Q: The target is a DUF4286 family protein from a Chloroflexota bacterium: MAEQTRPRGKYWCIVRVDFTEPGLEEEFNDWYTNEHIPELLRRPGIYHAWRLSVEPAIASIGESGPKYLAVWEIEDPSAFDTEAFKRPPKWGGRWQPYIANWTRVFYRVQANVERPEDA

The starting minibinder is: SRLVSPPDEAIARDPGATFNEKRKVLRRGYERLLALKEATGDPKNPEVLDLEEQYDELLSYVPNTSV

Structure prediction before any mutation:
Amino acid sequence: MAEQTRPRGKYWCIVRVDFTEPGLEEEFNDWYTNEHIPELLRRPGIYHAWRLSVEPAIASIGESGPKYLAVWEIEDPSAFDTEAFKRPPKWGGRWQPYIANWTRVFYRVQANVERPEDA
Amino acid sequence: SRLVSPPDEAIARDPGATFNEKRKVLRRGYERLLALKEATGDPKNPEVLDLEEQYDELLSYVPNTSV
């Protein structure tokens, strides 16, 4: 079976955020993973996503930053310049009140190296 | 009626305000909107619809955090 390679993004967009309402936090995370990520991956120029949280059992060295981190592998920053991203989403009024310390940083991919298959 | 106080509206509109300052205004507005929806039990109530429109305007002043 021929292996189909997916597009490789030239940029990673790193979003970090805290969540400030413990009673809604599980629902927010479920929404992010099961609705938000799939929705964005259907848009042009957004190729892959990771959602991470800080590991509390392992002490950080330096500042750990916000609890949650999302990686968006994208073609370039214009992936987030469409009209769809300029309007608030219909659901989006629900979560914005409860997120804090939100940042977004674009990184240009310098290298993408995988473990060799013979390992 | 107004969704948020005039000082809060000024914060939301201020391009120099931080994300966290604007988010707190959004939270106050959102919680008032939810309380009205609960009190009326009617999503088509004219005041609810008016406050929803005001909430959408407040959202437009905050960086889009859809990502």

All structures and binding outcomes here are computed predictions, not laboratory measurements.

What does R27M/E31D do to the binder?

A: Predicted affinity falls, and the starting design remains the baseline. In binder helix 2, Arg27 forms a salt bridge with target Glu21 and rests on Pro97 and Tyr98, while Glu31 only grazes Tyr98. Methionine cannot supply that charge, a possible cause, but the variant has no reliable placement on the target.

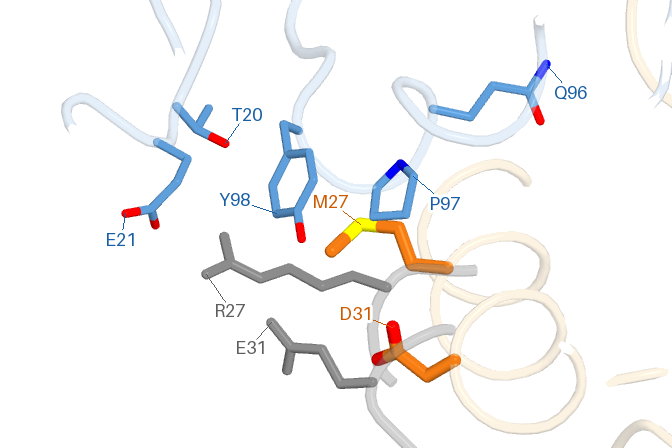
R27M/E31D near target Glu21, Pro97 and Tyr98, with old side chains gray, new ones orange and target residues blue. These views use one predicted model apiece and draw its polar contacts as dashes; a bond that most other predictions lack is treated as absent in the text.

Q: What about N20F/R23M/L59R?

A: This lowers predicted affinity, so it is dropped. Binder Asn20 hydrogen-bonds to target Asn101, Arg23 to the backbone of Pro97 and Ile99, and Leu59, in helix 3, packs against Pro88, Gly93 and Gln96. The variant removes two polar side chains and puts charge at a packing site. Its pose is uncertain, and no single substitution can be blamed.

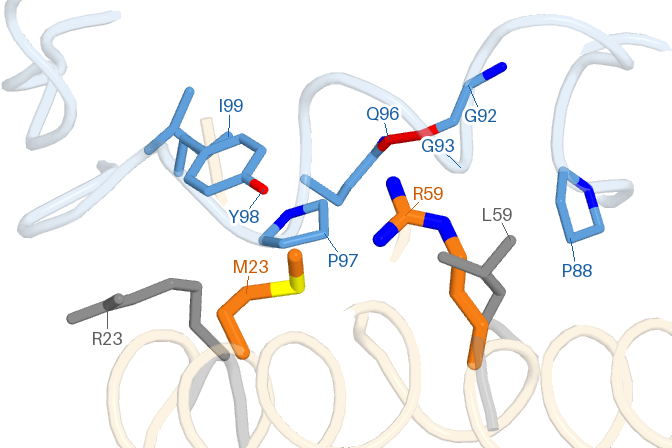
R23M and L59R overlaid on the earlier pose, near target Pro88, Gln96 and Ile99.

Q: And R27N/E31W/Y55T?

A: Predicted affinity falls, leaving the baseline unchanged. No dependable complex emerges. Asparagine cannot replace the binder's salt bridge at 27, and threonine is probably too short to keep Tyr55's hydrogen bond to the backbone of target Gly93.

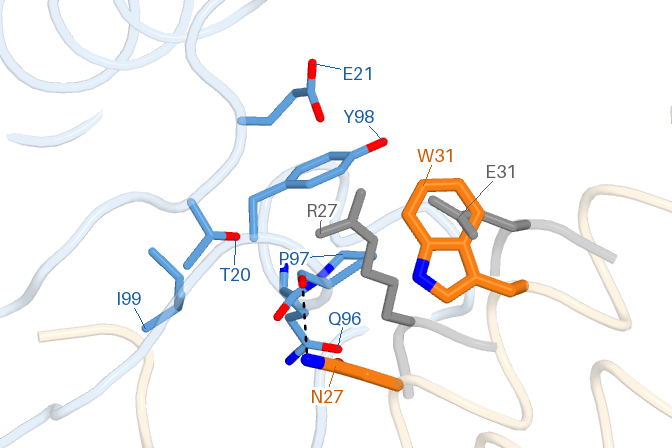
R27N/E31W beside target Glu21 and Tyr98.

Q: How does R27E/E31I fare?

A: It is set aside because predicted affinity drops. Binder Glu27 would face target Glu21, plausibly turning attraction into repulsion, although the pose is too uncertain to confirm this or reveal Ile31's part.

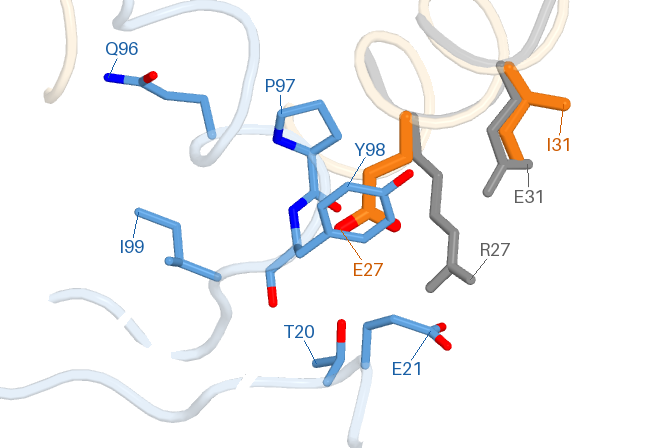
R27E/E31I overlaid on the earlier pose, near target Glu21 and Tyr98.

Q: What happens with L26I/E31Y/Y55H?

A: Predicted affinity falls, and the baseline stays. Binder Leu26, in helix 2, lies against target Gln96. Isoleucine's branching could disturb that fit, and histidine may not reach Gly93, but there is no trustworthy pose to check.

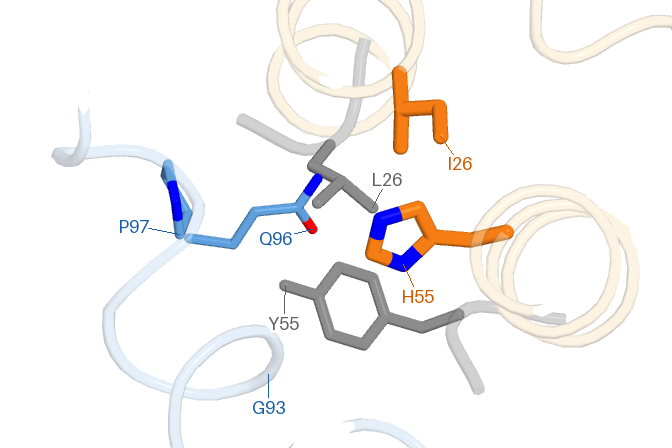
L26I and Y55H near target Gly93, Gln96 and Pro97.

Q: What does R27K/D56W give?

A: Predicted affinity rises sharply, making this the new baseline. Binder Lys27 keeps the positive charge and touches target Tyr98, though without the salt bridge. In helix 3, Asp56 has no steady contact, whereas Trp56 packs against target Pro88. Aromatic rings suit proline, so this may help, but the two substitutions are not separated.

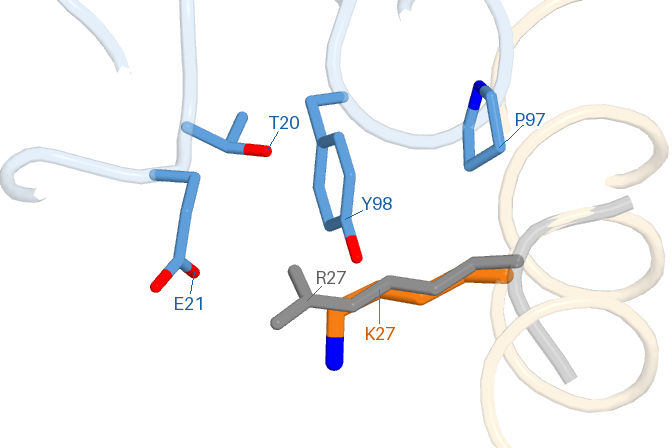
R27K beside target Glu21, Pro97 and Tyr98.

Q: From there, what about R23M/L59F?

A: A large fall in predicted affinity rules it out. Methionine cannot make binder Arg23's hydrogen bond to the backbone of target Pro97, and phenylalanine may crowd Leu59's place against Pro88, Gly92 and Gln96. Both are inferences, as no convincing pose forms.

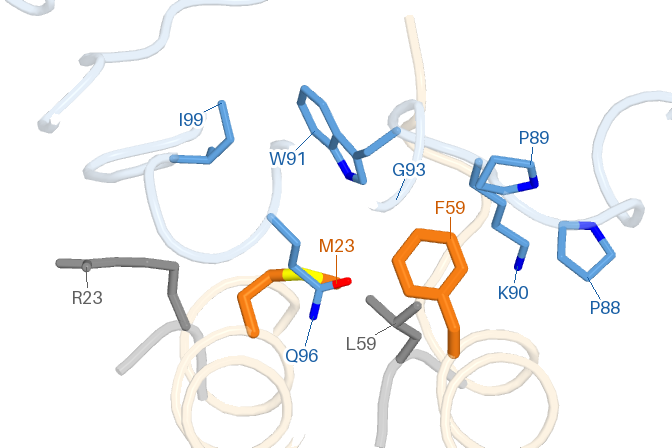
R23M/L59F near target Pro88, Gln96 and Ile99.

Q: And R23K/L59S?

A: Predicted affinity falls steeply, so the baseline holds. The binding geometry is unresolved. Keeping a positive charge at binder position 23 is not enough here: lysine may bond poorly to the target backbone, or serine may give up too much of Leu59's packing.

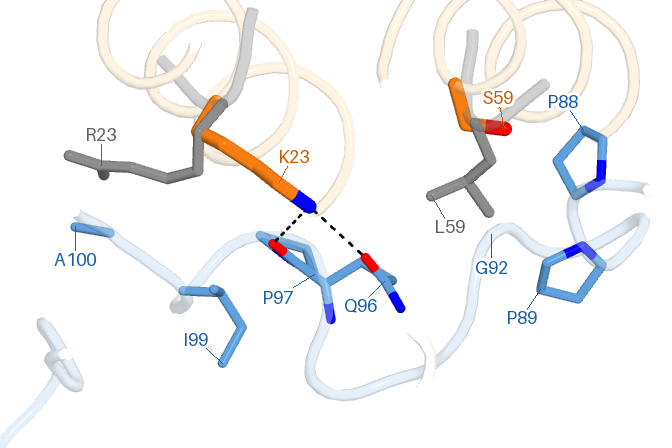
R23K/L59S near target Pro88, Gln96 and Pro97.

Q: What comes of W56D/S66H?

A: Predicted affinity declines, and neither substitution is kept. Restoring binder Asp56 removes the contact with target Pro88. In the binder's tail, His66 retains Ser66's backbone hydrogen bond to target His36 but packs on that residue instead of Trp91. Either lost contact could matter.

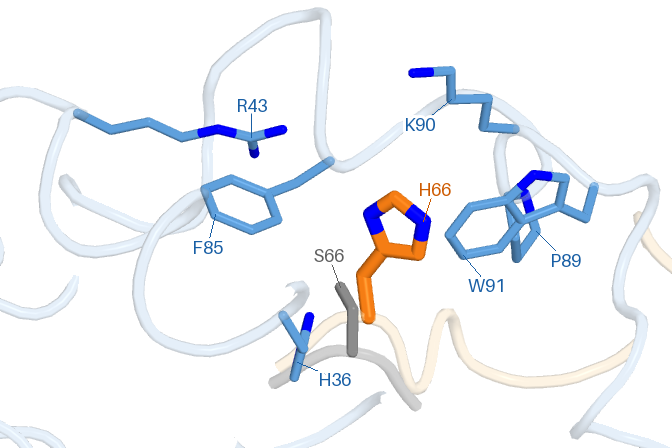
S66H near target His36 and Trp91.

Q: How about R23F/Y30Q?

A: It is discarded, with predicted affinity far lower. Binder Tyr30, in helix 2, covers target Pro97 and Tyr98 and hydrogen-bonds to Gly93's backbone. Glutamine lacks its ring, and Phe23 cannot replace arginine's hydrogen bond. The variant's own contacts cannot be read reliably.

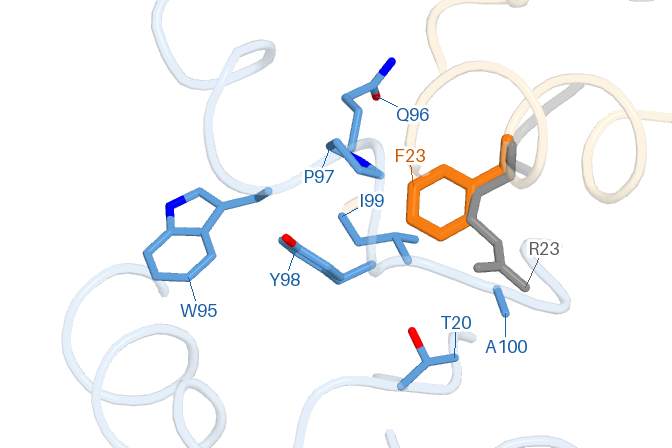
R23F overlaid on the earlier pose, near target Pro97 and Ile99.

Q: What is the effect of L51F/N64D?

A: Predicted affinity falls, so the baseline is retained. In the binder's tail, Asn64 hydrogen-bonds to the backbone of target Phe85 and packs on Pro89, while Asp64 only brushes nearby residues. Position 51, in helix 3, has no steady target contact either way, but Phe51 could act indirectly.

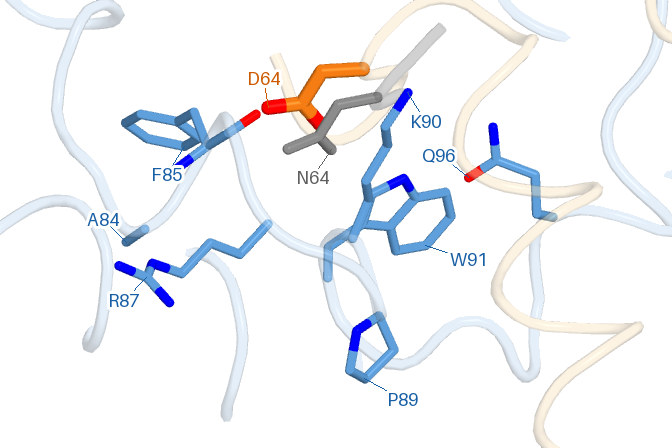
N64D near target Phe85, Pro89 and Trp91.

Q: And R23Q/W56E?

A: Predicted affinity climbs substantially, and this becomes the baseline. Binder Gln23 hydrogen-bonds to the backbone of target Gln96 and Ile99, in place of arginine's bond to Pro97. Its amide can both donate and accept, which may suit this loop. Binder Lys27 also gains a salt bridge to Glu21 and a hydrogen bond to Thr20's backbone. Glu56 merely skims target Lys90, so the tryptophan is dispensable here, though neither substitution earns sole credit.

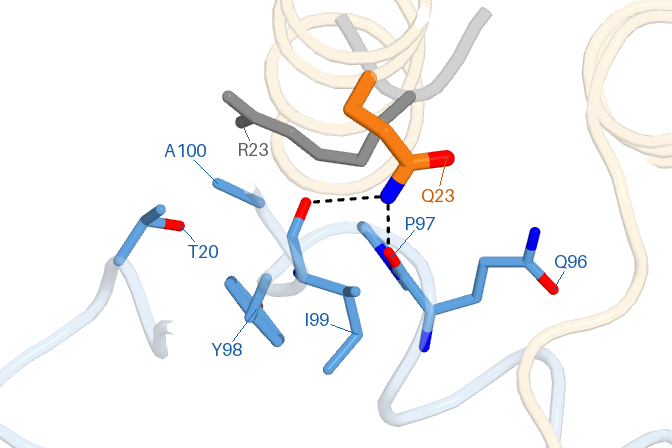
R23Q beside target Gln96, Pro97 and Ile99.

Q: What does E31I/L59W/T65S do?

A: Predicted affinity drops heavily, and the variant is dropped too. Ile31 removes a binder charge close to target Glu21, which might seem helpful. However, tryptophan may be too bulky where Leu59 meets Gln96, and serine lacks the methyl group of Thr65, which nestles against Gln96, Ile99 and Trp102. With no settled pose, the cause stays open.

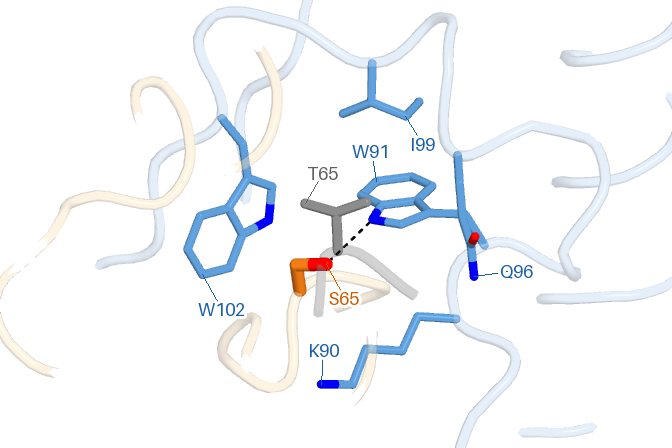
T65S near target Gln96, Ile99 and Trp102.

Q: What about Y55F/S66H?

A: Predicted affinity is about level, so the baseline stands. Binder Tyr55 by now scarcely touches the target, and Phe55 packs on Pro97. His66 adds contact with target Phe85 and keeps the bond to His36, which uses the binder's backbone and so needs no particular side chain.

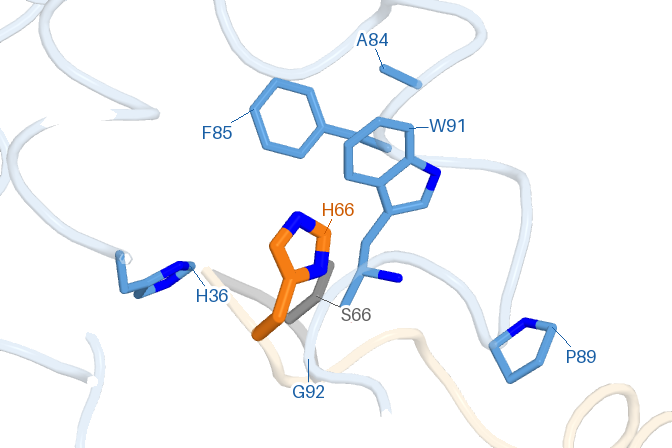
S66H near target His36 and Phe85.

Q: How does Q23F/E31S turn out?

A: Predicted affinity falls a long way, and it is not adopted. Phenylalanine cannot form binder Gln23's bonds to the target backbone, a likely cost even though Ser31 removes the like charge near Glu21. No credible pose is available to separate them.

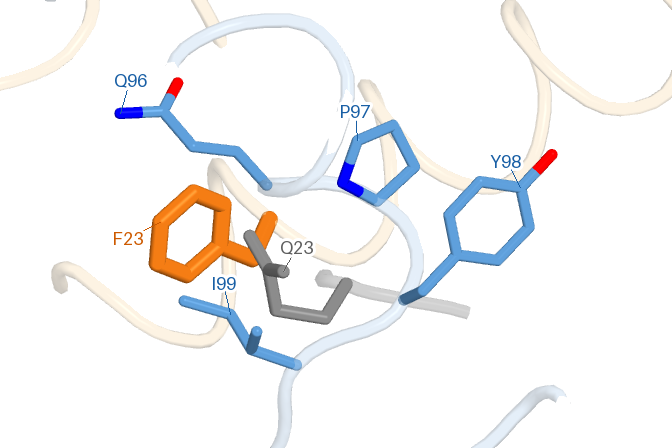
Q23F near target Gln96 and Ile99.

Q: And Y30R/T65I?

A: Predicted affinity is much lower, leaving the baseline in place. Binder Arg30 still touches target Pro97 but loses the tyrosine's packing on Tyr98. Ile65 meets Gln96, Ile99 and Trp102 just as threonine does. The lost aromatic contact is the visible suspect, but losing threonine's hydroxyl could also count.

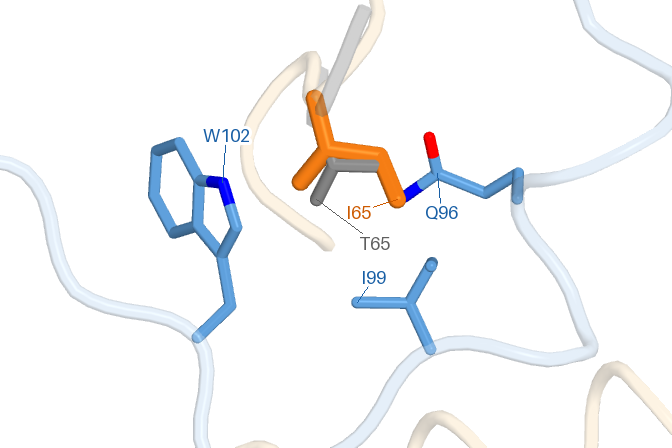
T65I against target Gln96, Ile99 and Trp102.

Q: What happens with P7A/E53R/N64D?

A: Predicted affinity rises, and all three are carried forward. Binder positions 7 and 53, in helices 1 and 3, have no steady target contact before or after. Asp64 trades the hydrogen bond to target Phe85 for packing on Pro89, while binder Thr65 gains a backbone hydrogen bond to Trp102 and Ser66 packs on Trp91. The tail may sit better, but N64D also appears in a losing variant, so the contacts do not settle the cause.

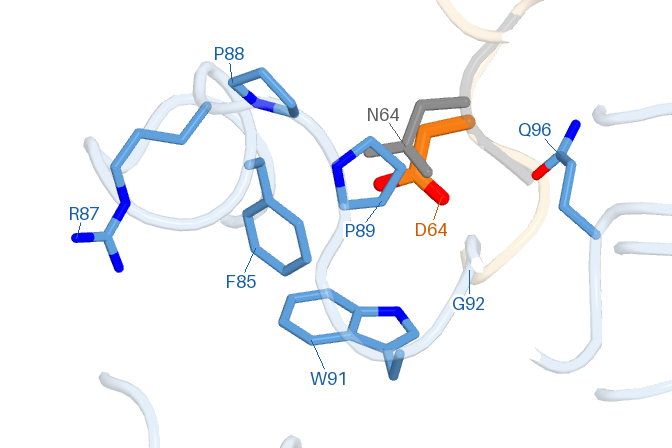
N64D near target Phe85, Pro89 and Trp91.

Q: Which design is best overall?

A: That last variant, with predicted affinity far above the start and a confidently modelled interface. It carries P7A/R23Q/R27K/E53R/D56E/N64D: SRLVSPADEAIARDPGATFNEKQKVLKRGYERLLALKEATGDPKNPEVLDLERQYEELLSYVPDTSV

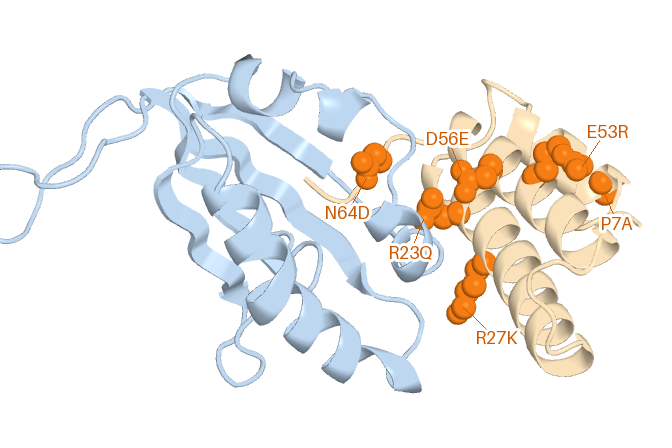
The final complex, with the target pale blue, the binder pale orange and side chains that differ from the start as orange spheres.

Q: What does this target want from a binder?

A: The predictions favor a helix laid along the target's stretch from Gln96 to Trp102. On the binder, that means glutamine at 23 to bond with the backbone, asparagine at 20 for target Asn101, and a positive side chain at 27 facing Glu21. Nonpolar packing surrounds these: Phe19 against Ile99, Ala100 and Trp102, Leu26 and Leu59 against Gln96, and Tyr30 over Pro97 and Tyr98.

They also favor a tail that hydrogen-bonds through its backbone, with Thr65 against target Gln96, Ile99 and Trp102, and Val67 against Leu40, Phe80 and Phe85. Binder positions 55, 56 and 66 appear more tolerant.

Changes to avoid are hydrophobic residues at 23, losing the positive charge at 27 or the ring at 30, and replacing Leu59. Every variant replacing Glu31 also loses predicted affinity, despite that residue's nearness to target Glu21. Since all substitutions come in combinations, these preferences remain inferences.